Client: The target is an AAA domain-containing protein from Fusobacterium.

Target sequence: MEKGKKKDGKIISFMNMKGGVGKTSLCVNLAVILAKKYKKKILIVDMDPQMNATQYLFKKEIYDKEFFEKKKTIYELFKIFQAESTECNVIDGVSNKKNLSQKKSNINDIIVAKEENLDMIVGNFEMTTLALLGSSDISSVLVNYFKEQKIVQKYDFIFIDCPPTSSIYTTAALLATNYYILVVKTDFFSKLGISMMKKAIEKHNQKNQHTKVELLGIICNMYREKQDKNLLKDIREKYSQDFFETIIPMKIIKIDDYSPEFFIKTDGLKKCTKELAKEFLKRLEEEK

Starting binder: MNEFFAFFEGLSDEEILELFLELKEDMREYGFSDEEIKEKLRYYLQQFGKNFNVDEFVEELMSR

Predicted structure:
């Protein structure tokens, strides 16, 4: 083995149990800081049919014209395997194994550049309407695509913005994932959500013994110092080493402040996100 | 928007029971009344969207 060989990129899924915790904005802001400040090569994968990460990064006009109309979205990845599944069910006597190989080669152009060091596979609302049969090949779509495209050789980090619901898309993300980050708000019932997520991932790992998804950590977002301090202390006692030390305060981010640069508009959030990036890298041991 | 999403397809009824028993006991220790506990258990169990009889499941939780 070559000494000093660059390590393969890490695939990180961002997850939440409850809407309204700011997971997507946290995912995008962390990716931007890593790309711009730390010069890390980042790929963002928008697996949520609501397309929140895509909408953060691209104006609707650009998305419609350059990605949706040109069939350059995450939908193309799953659509091809749905058609393949239908073809495979057609016949015993006339097997066309070569069609499988040809269809796989047609997916190569769905990665789009946003800016230096930051690329994306954009989302598509049509994911809500895609009828998927319960084939294990469909669940493997993302991990097989990543392998064929040598994604972990091209990027330092791959961030998957997961939908908040259990679905074939969530399963596909987890099959490709090395680590997950759980984003929470502080409330009494967050312990239930944390315990449930941990058990769900444990079950996933039991079913898929060739890969193991590990918790990188839990990020407390939208923190309110006066209201949340004692409750957060109690939750952290139960999950001591799982929580990031960096805590993201509650701030109002006005929709008019969003821009194509997608940097954090408030000084407090920018500073906290830089601290989060430093801790993220430390947890992955990138700074040895 | 603030719905508790069921990320738990694949958990058995027994695994769900175990998680909610822990929640019930945490709520009791914190000082919630039985009425408040029932309300919260019902609320979160409804997020699973499964073939539960939620009221029967809550009664089983409270009986333990």
């Amino acid at each position: 083995m070559e000494k000093g060989k660059k390590k393969d990129g890490k695939i990180i899924s961002f997850m939440n149990m409850k809407g309204g915790v700011g997971k997507t904005s946290l995912c995008v802001n962390l990716a931007v800081i890593l790309a711009k400040k730390y010069k890390k090569k980042i790929l963002i994968v928008d697996m949520d049919p609501q397309m929140n990460a895509t909408q953060y990064l691209f104006k609707k006009e650009i998305y419609d014209k350059e990605f949706f109309e040109k069939k350059k979205t995450i939908y193309e990845l799953f659509k091809i395997f749905q058609a393949e599944s239908t073809e495979c069910n057609v016949i015993d006597g006339v097997s066309n194994k070569k069609n499988l190989s040809q269809k796989k080669s047609n997916i190569n152009d769905i990665i789009v550049a946003k800016e230096e060091n930051l690329d994306m596979i954009v989302g598509n609302f049509e994911m809500t309407t895609l009828a998927l049969l319960g084939s294990s090949d469909i669940s493997s779509v993302l991990v097989n695509y990543f392998k064929e495209q040598k994604i972990v050789q091209k990027y330092d980090f791959i961030f998957i913005d997961c939908p908040p619901t259990s679905s074939i898309y969530t399963t596909a993300a987890l099959l490709a994932t090395n680590y997950y980050i759980l984003v929470v708000k502080t409330d009494f019932f967050s312990k239930l959500g944390i315990s449930m997520m941990k058990k769900a991932i444990e079950k996933h790992n039991q079913k898929n013994q060739h890969t193991k998804v590990e918790l990188l950590g839990i990020i407390c977002n939208m923190y309110r110092e006066k209201q949340d301090k004692n409750l957060l202390k109690d939750i952290r006692e139960k999950y001591s080493q799982d929580f990031f030390e960096t805590i993201i305060p509650m701030k109002i981010i006005k929709i008019d402040d969003y821009s194509p640069e997608f940097f954090i508009k408030t000084d407090g959030l920018k500073k906290c996100t830089k601290e989060l990036a430093k801790e993220f890298l430390k947890r992955l041991e990138e700074e040895k | 928007m603030n719905e508790f999403f069921a990320f738990f397809e694949g958990l058995s009824d027994e695994e769900i029971l175990e998680l909610f028993l822990e929640l019930k006991e945490d709520m009791r220790e914190y000082g919630f009344s039985d009425e408040e506990i029932k309300e919260k258990l019902r609320y979160y169990l409804q997020q699973f969207g499964k073939n539960f009889n939620v009221d029967e499941f809550v009664e089983e939780l409270m009986s333990r």

Consultant: All structures and outcomes here come from computational predictions of the interface, not from measurements.

Client: What does F4L+E9R+G10L do? Binder Phe4 rests on target Met17, Gly193 and Met196, Gly10 grazes target Lys203, and Glu9 has no steady partner.

Consultant: Predicted affinity hardly moves, so the starting binder remains the template, the design we build on. Leu4 only brushes target Thr165, Leu10 meets Lys203, and Arg9 stays free. Gains and losses may cancel.

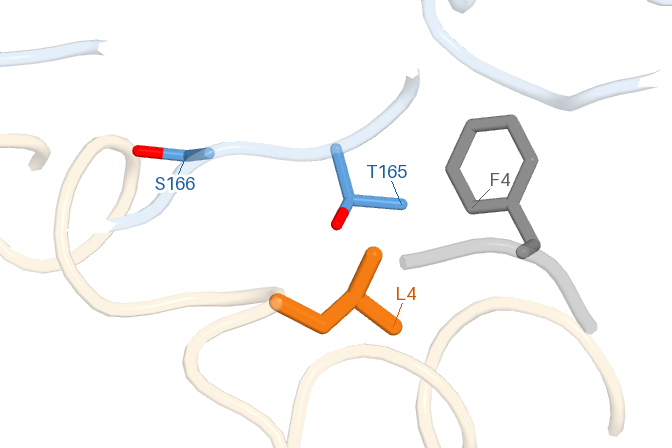
F4L near target Thr165 and Ser166, with the old binder overlaid on the new pose (old side chain gray, new orange, target blue). Throughout, dashed lines are the polar contacts of just the one model drawn; the text goes by what most predictions agree on, which may be fewer bonds.

Client: And F7V+L19E+M27L? Binder Phe7 lies among target residues including Met15, Met17 and Met197; Leu19 touches Ser195, Met196 and Lys199; Met27 touches Phe188 and Phe189.

Consultant: Predicted affinity rises, making this the template. Val7 keeps Met197 and Leu27 keeps Phe188. Glu19 hydrogen-bonds to Ser195 and forms a salt bridge with Lys199, a plausible benefit, though the three mutations cannot be separated.

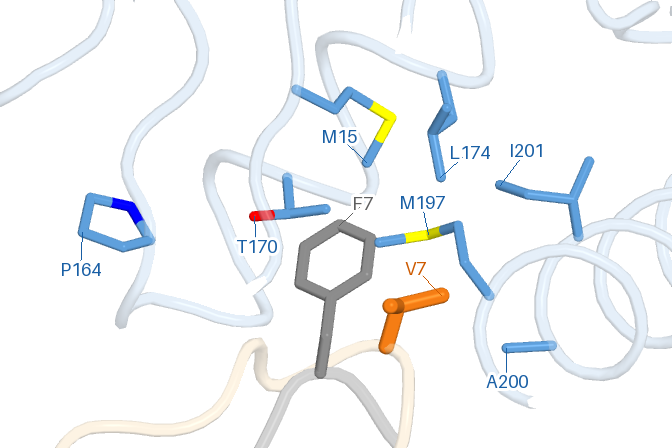
F7V among target Met15, Thr170, Met197 and Ile201.

Client: Binder Leu23 sits against target Phe188 and Leu192. What about L23D?

Consultant: It is a far poorer predicted binder, and the template stays. No reliable pose emerges, probably because burying a charge against these hydrophobic residues is costly.

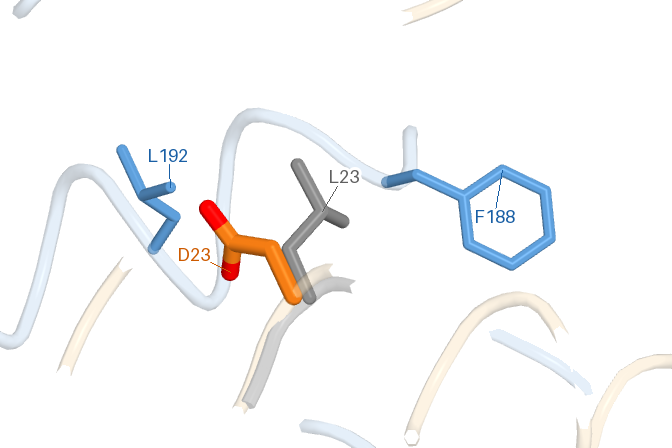
L23D overlaid on the template's pose, beside target Phe188 and Leu192.

Client: And L23Y, at that same spot?

Consultant: Predicted affinity rises, and we keep it. Tyr23 holds only target Leu192, while binder Leu11 gains target Ala200 and binder Glu15 leans on target Lys199 and Lys203. The ring may preserve hydrophobic contact while subtly reseating the binder.

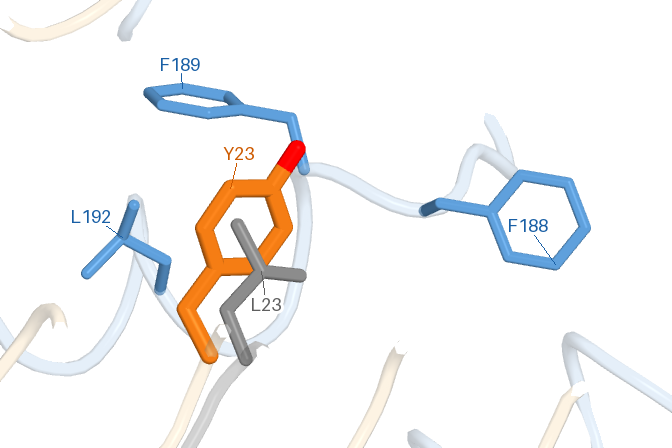
L23Y beside target Phe188, Phe189 and Leu192.

Client: Binder Leu11 now touches target Met196, Lys199 and Ala200. How does L11H fare?

Consultant: Predicted affinity falls sharply, so Leu11 stays. His11 hydrogen-bonds to the Met196 backbone but loses Lys199. That bond probably cannot repay the cost of stripping water from a polar ring.

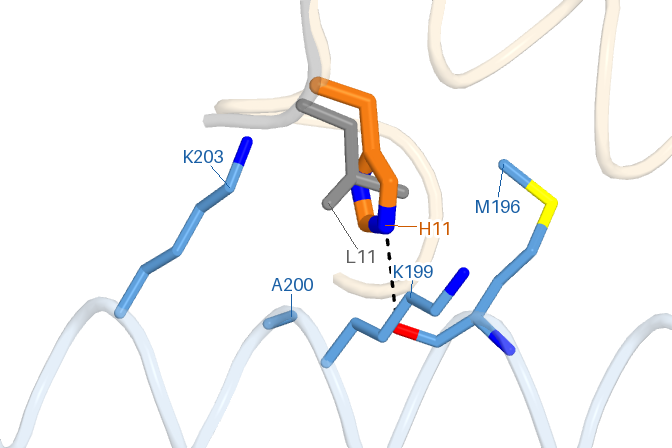
L11H beside target Met196, Lys199, Ala200 and Lys203.

Client: What of F5L? Binder Phe5 nestles against target Met15, Cys162, Pro163, Pro164, Thr170 and Met197.

Consultant: Predicted affinity is about level, leaving the template unchanged. Leu5 retains just Pro164 and Met197, suggesting that the ring's broader contact is dispensable.

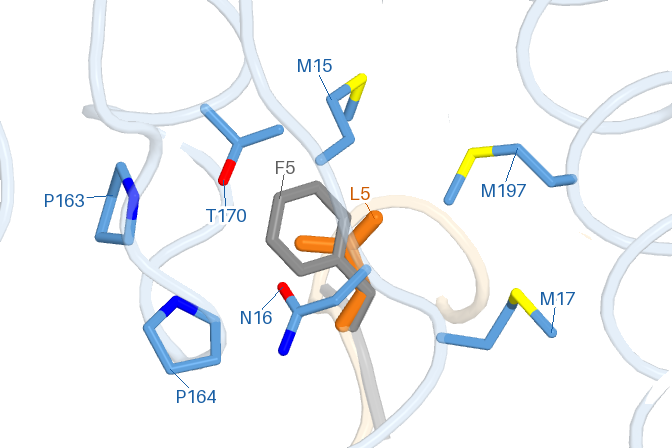
F5L near target Met15, Pro164, Thr170 and Met197.

Client: Then F5S+L11F+F57M? Binder Phe5 and Leu11 sit as before, and Phe57 is off the interface.

Consultant: This is a better predicted binder and becomes the template. Ser5 makes a backbone-to-backbone hydrogen bond with target Met17, Phe11 adds target Lys203 to leucine's partners, and Met57 has none. A small residue may let the binder's loop approach more closely, but no mutation earns sole credit.

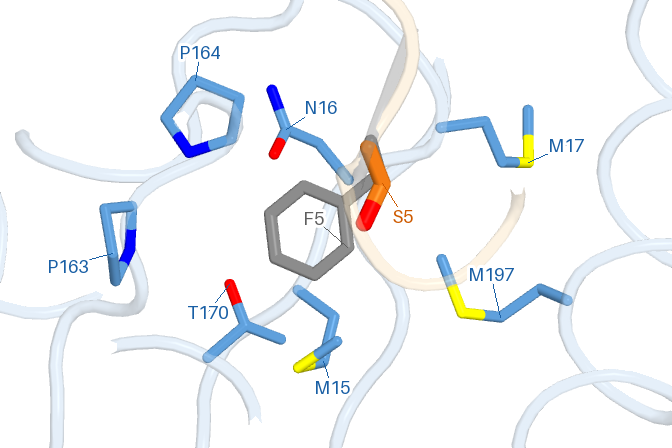
F5S near target Met15, Asn16, Met17 and Pro164.

Client: How about F4L+L21V+L61I? Binder Phe4 now touches target Phe189, while Leu21 and Leu61 lack lasting contacts.

Consultant: Predicted affinity rises, and all three carry forward. Leu4 keeps Phe189, and the other two remain uninvolved. Binder Leu27 regains target Phe188 and binder Tyr44 hydrogen-bonds to target Lys18, but the mutated residues' own contacts don't explain the gain.

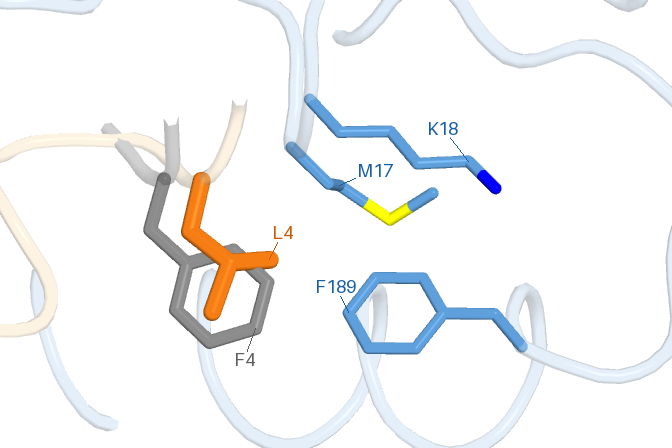
F4L beside target Met17, Lys18 and Phe189.

Client: And E3R+G10L? Binder Glu3 shares a backbone hydrogen bond with target Gly19, and Gly10 just reaches target Lys203.

Consultant: The result is a better predicted binder, our new template. Arg3 lies against target Thr165, and Leu10 against target Lys203 and His204. Leucine adds surface and generally suits helices better than glycine, although G10L also appeared in an earlier design with no net gain.

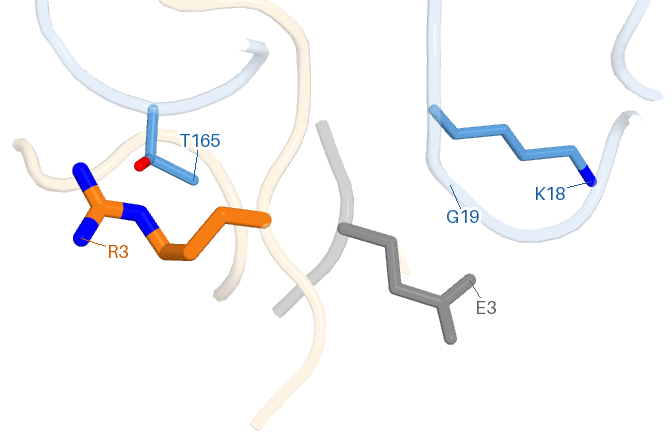
E3R near target Lys18, Gly19 and Thr165.

Client: What happens with A6F+E19R+F20W? Binder Ala6 bonds to the backbone of target Pro164, Glu19 engages target Ser195 and Lys199, and Phe20 covers target Leu192.

Consultant: Predicted affinity falls steeply; the template stands. Phe6 reaches target Leu174 and Ile201, but the backbone bonds of binder positions 5 and 6 vanish. Trp20 adds target Phe189, while Arg19 puts positive charge beside Lys199. Repulsion and a displaced backbone could both contribute.

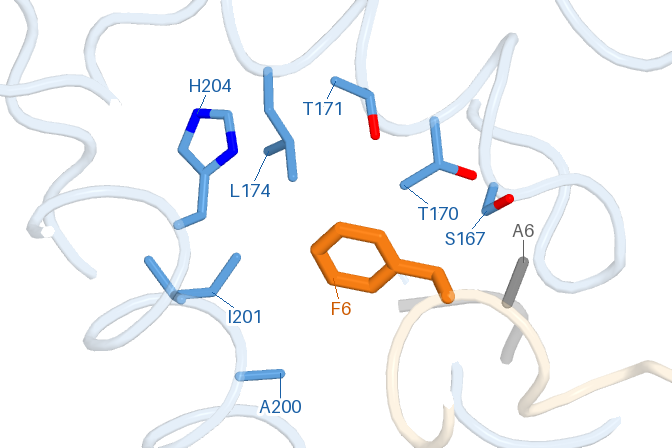
A6F among target Ser167, Thr170, Leu174, Ala200 and Ile201.

Client: And F11Y+L27F+Y30Q? Binder Phe11 contacts target Met196, Lys199, Ala200 and Lys203. Leu27 skims target Phe188, while Tyr30 touches target Phe188 and Leu231 and hydrogen-bonds to Asp234.

Consultant: This much poorer predicted binder is set aside. Tyr11 bonds to the Met196 backbone, as histidine did. Phe27 and Gln30 both meet Phe188, but Gln30 loses Leu231 and Asp234. Either that loss or polarity at position 11 may hurt.

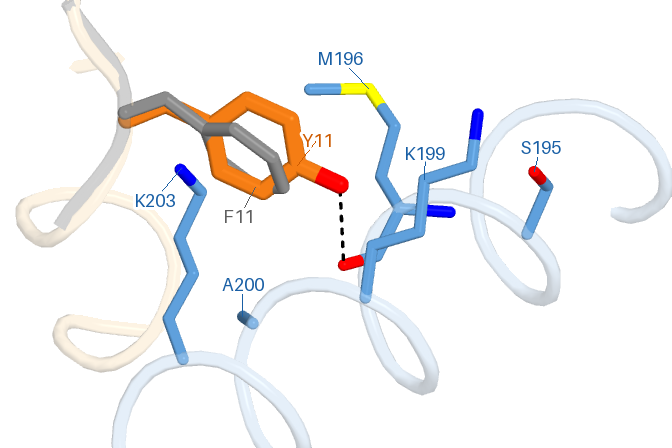
F11Y beside target Met196, Lys199, Ala200 and Lys203.

Client: What about L4V+F11Y+Y44L? Besides Phe11, this changes binder Leu4 and Tyr44, both on target Phe189, with Tyr44 also bonded to target Lys18.

Consultant: Predicted affinity falls a long way, so the template holds. Val4 loses contact, Leu44 keeps only Phe189, and binder Ser5 releases target Met17. Tyr11 keeps phenylalanine's partners and again bonds to Met196. Its hydroxyl is suspect, though never tested alone.

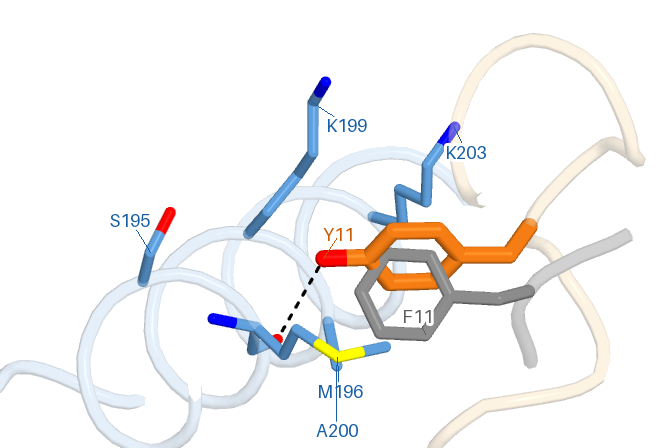
F11Y near target Ser195, Met196, Lys199 and Ala200.

Client: And F8Y+F11L+K40F? Binder Phe8 touches target Met17, Met196 and Met197, Phe11 sits as before, and Lys40 has no regular partner.

Consultant: Predicted affinity rises, giving a new template. Tyr8 keeps those methionines and hydrogen-bonds to the backbone of target Gly193. Leu11 covers Met196, Lys199 and Ala200, and Phe40 reaches target Phe188. The added bond and aromatic contact may both help.

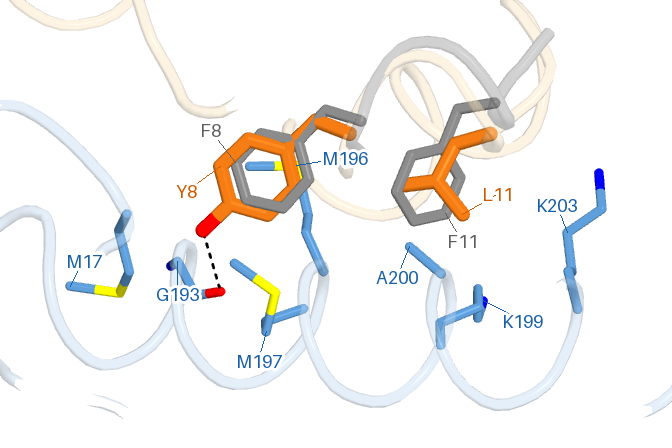
F8Y and F11L by target Met17, Gly193, Met196, Met197 and Ala200.

Client: How does R3Q+F20M+Y23W do? Binder Arg3 touches target Thr165, Phe20 target Leu192 and Met196, and Tyr23 target Phe189 and Leu192.

Consultant: It is a poorer predicted binder and is not kept. Gln3 merely grazes target Lys18 and Gly19, and Met20 loses Met196. Trp23 adds packing and a backbone hydrogen bond at target Phe188, perhaps too little to offset those losses.

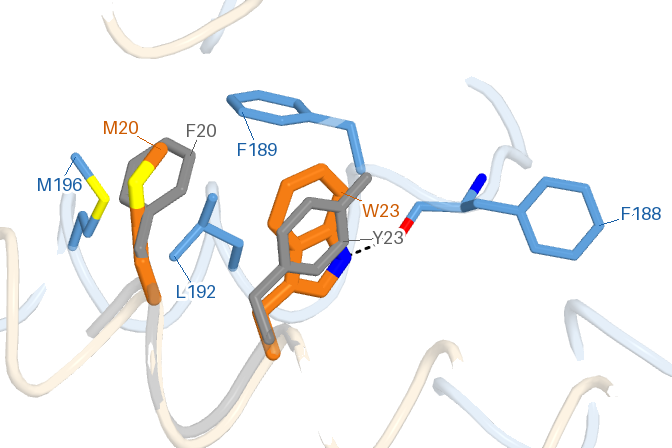
Y23W and F20M beside target Phe188, Phe189, Leu192 and Met196.

Client: Which design is best overall?

Consultant: The template reached with F8Y+F11L+K40F, a far better predicted binder than the start, with a confidently modelled interface.

Final binder: MNRLSAVYELLSDEEILEEFVEYKEDLREYGFSDEEIKEFLRYYLQQFGKNFNVDEMVEEIMSR

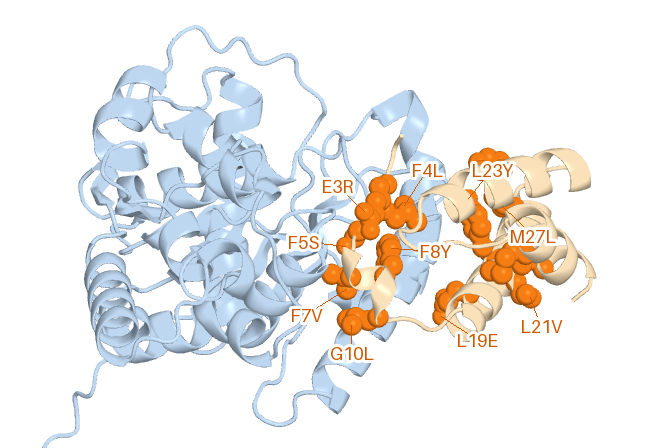
The final complex, with the target pale blue, the binder pale orange and side chains changed from the start as orange spheres.

Client: What does this target want from a binder?

Consultant: The predictions favor hydrophobic cover along the target helix from Leu192 to Ile201, supplied by binder Val7, Tyr8, Leu10, Phe20, Tyr23 and leucine or phenylalanine at 11. Binder aromatics at 30, 32, 40 and 44 surround target Phe188 and Phe189. Small binder residues at 5 and 6 pair backbones with target Met17 and Pro164, while binder Glu15, Glu19 and Glu22 match target Lys203, Lys199 and Lys238, respectively.

They most clearly disfavor binder Asp23 and His11, each tested alone. Combined mutations also caution against Tyr11, positive charge at 19, bulk at 6, and giving up Tyr30 or Tyr44. An extra hydrogen bond does not by itself ensure higher predicted affinity.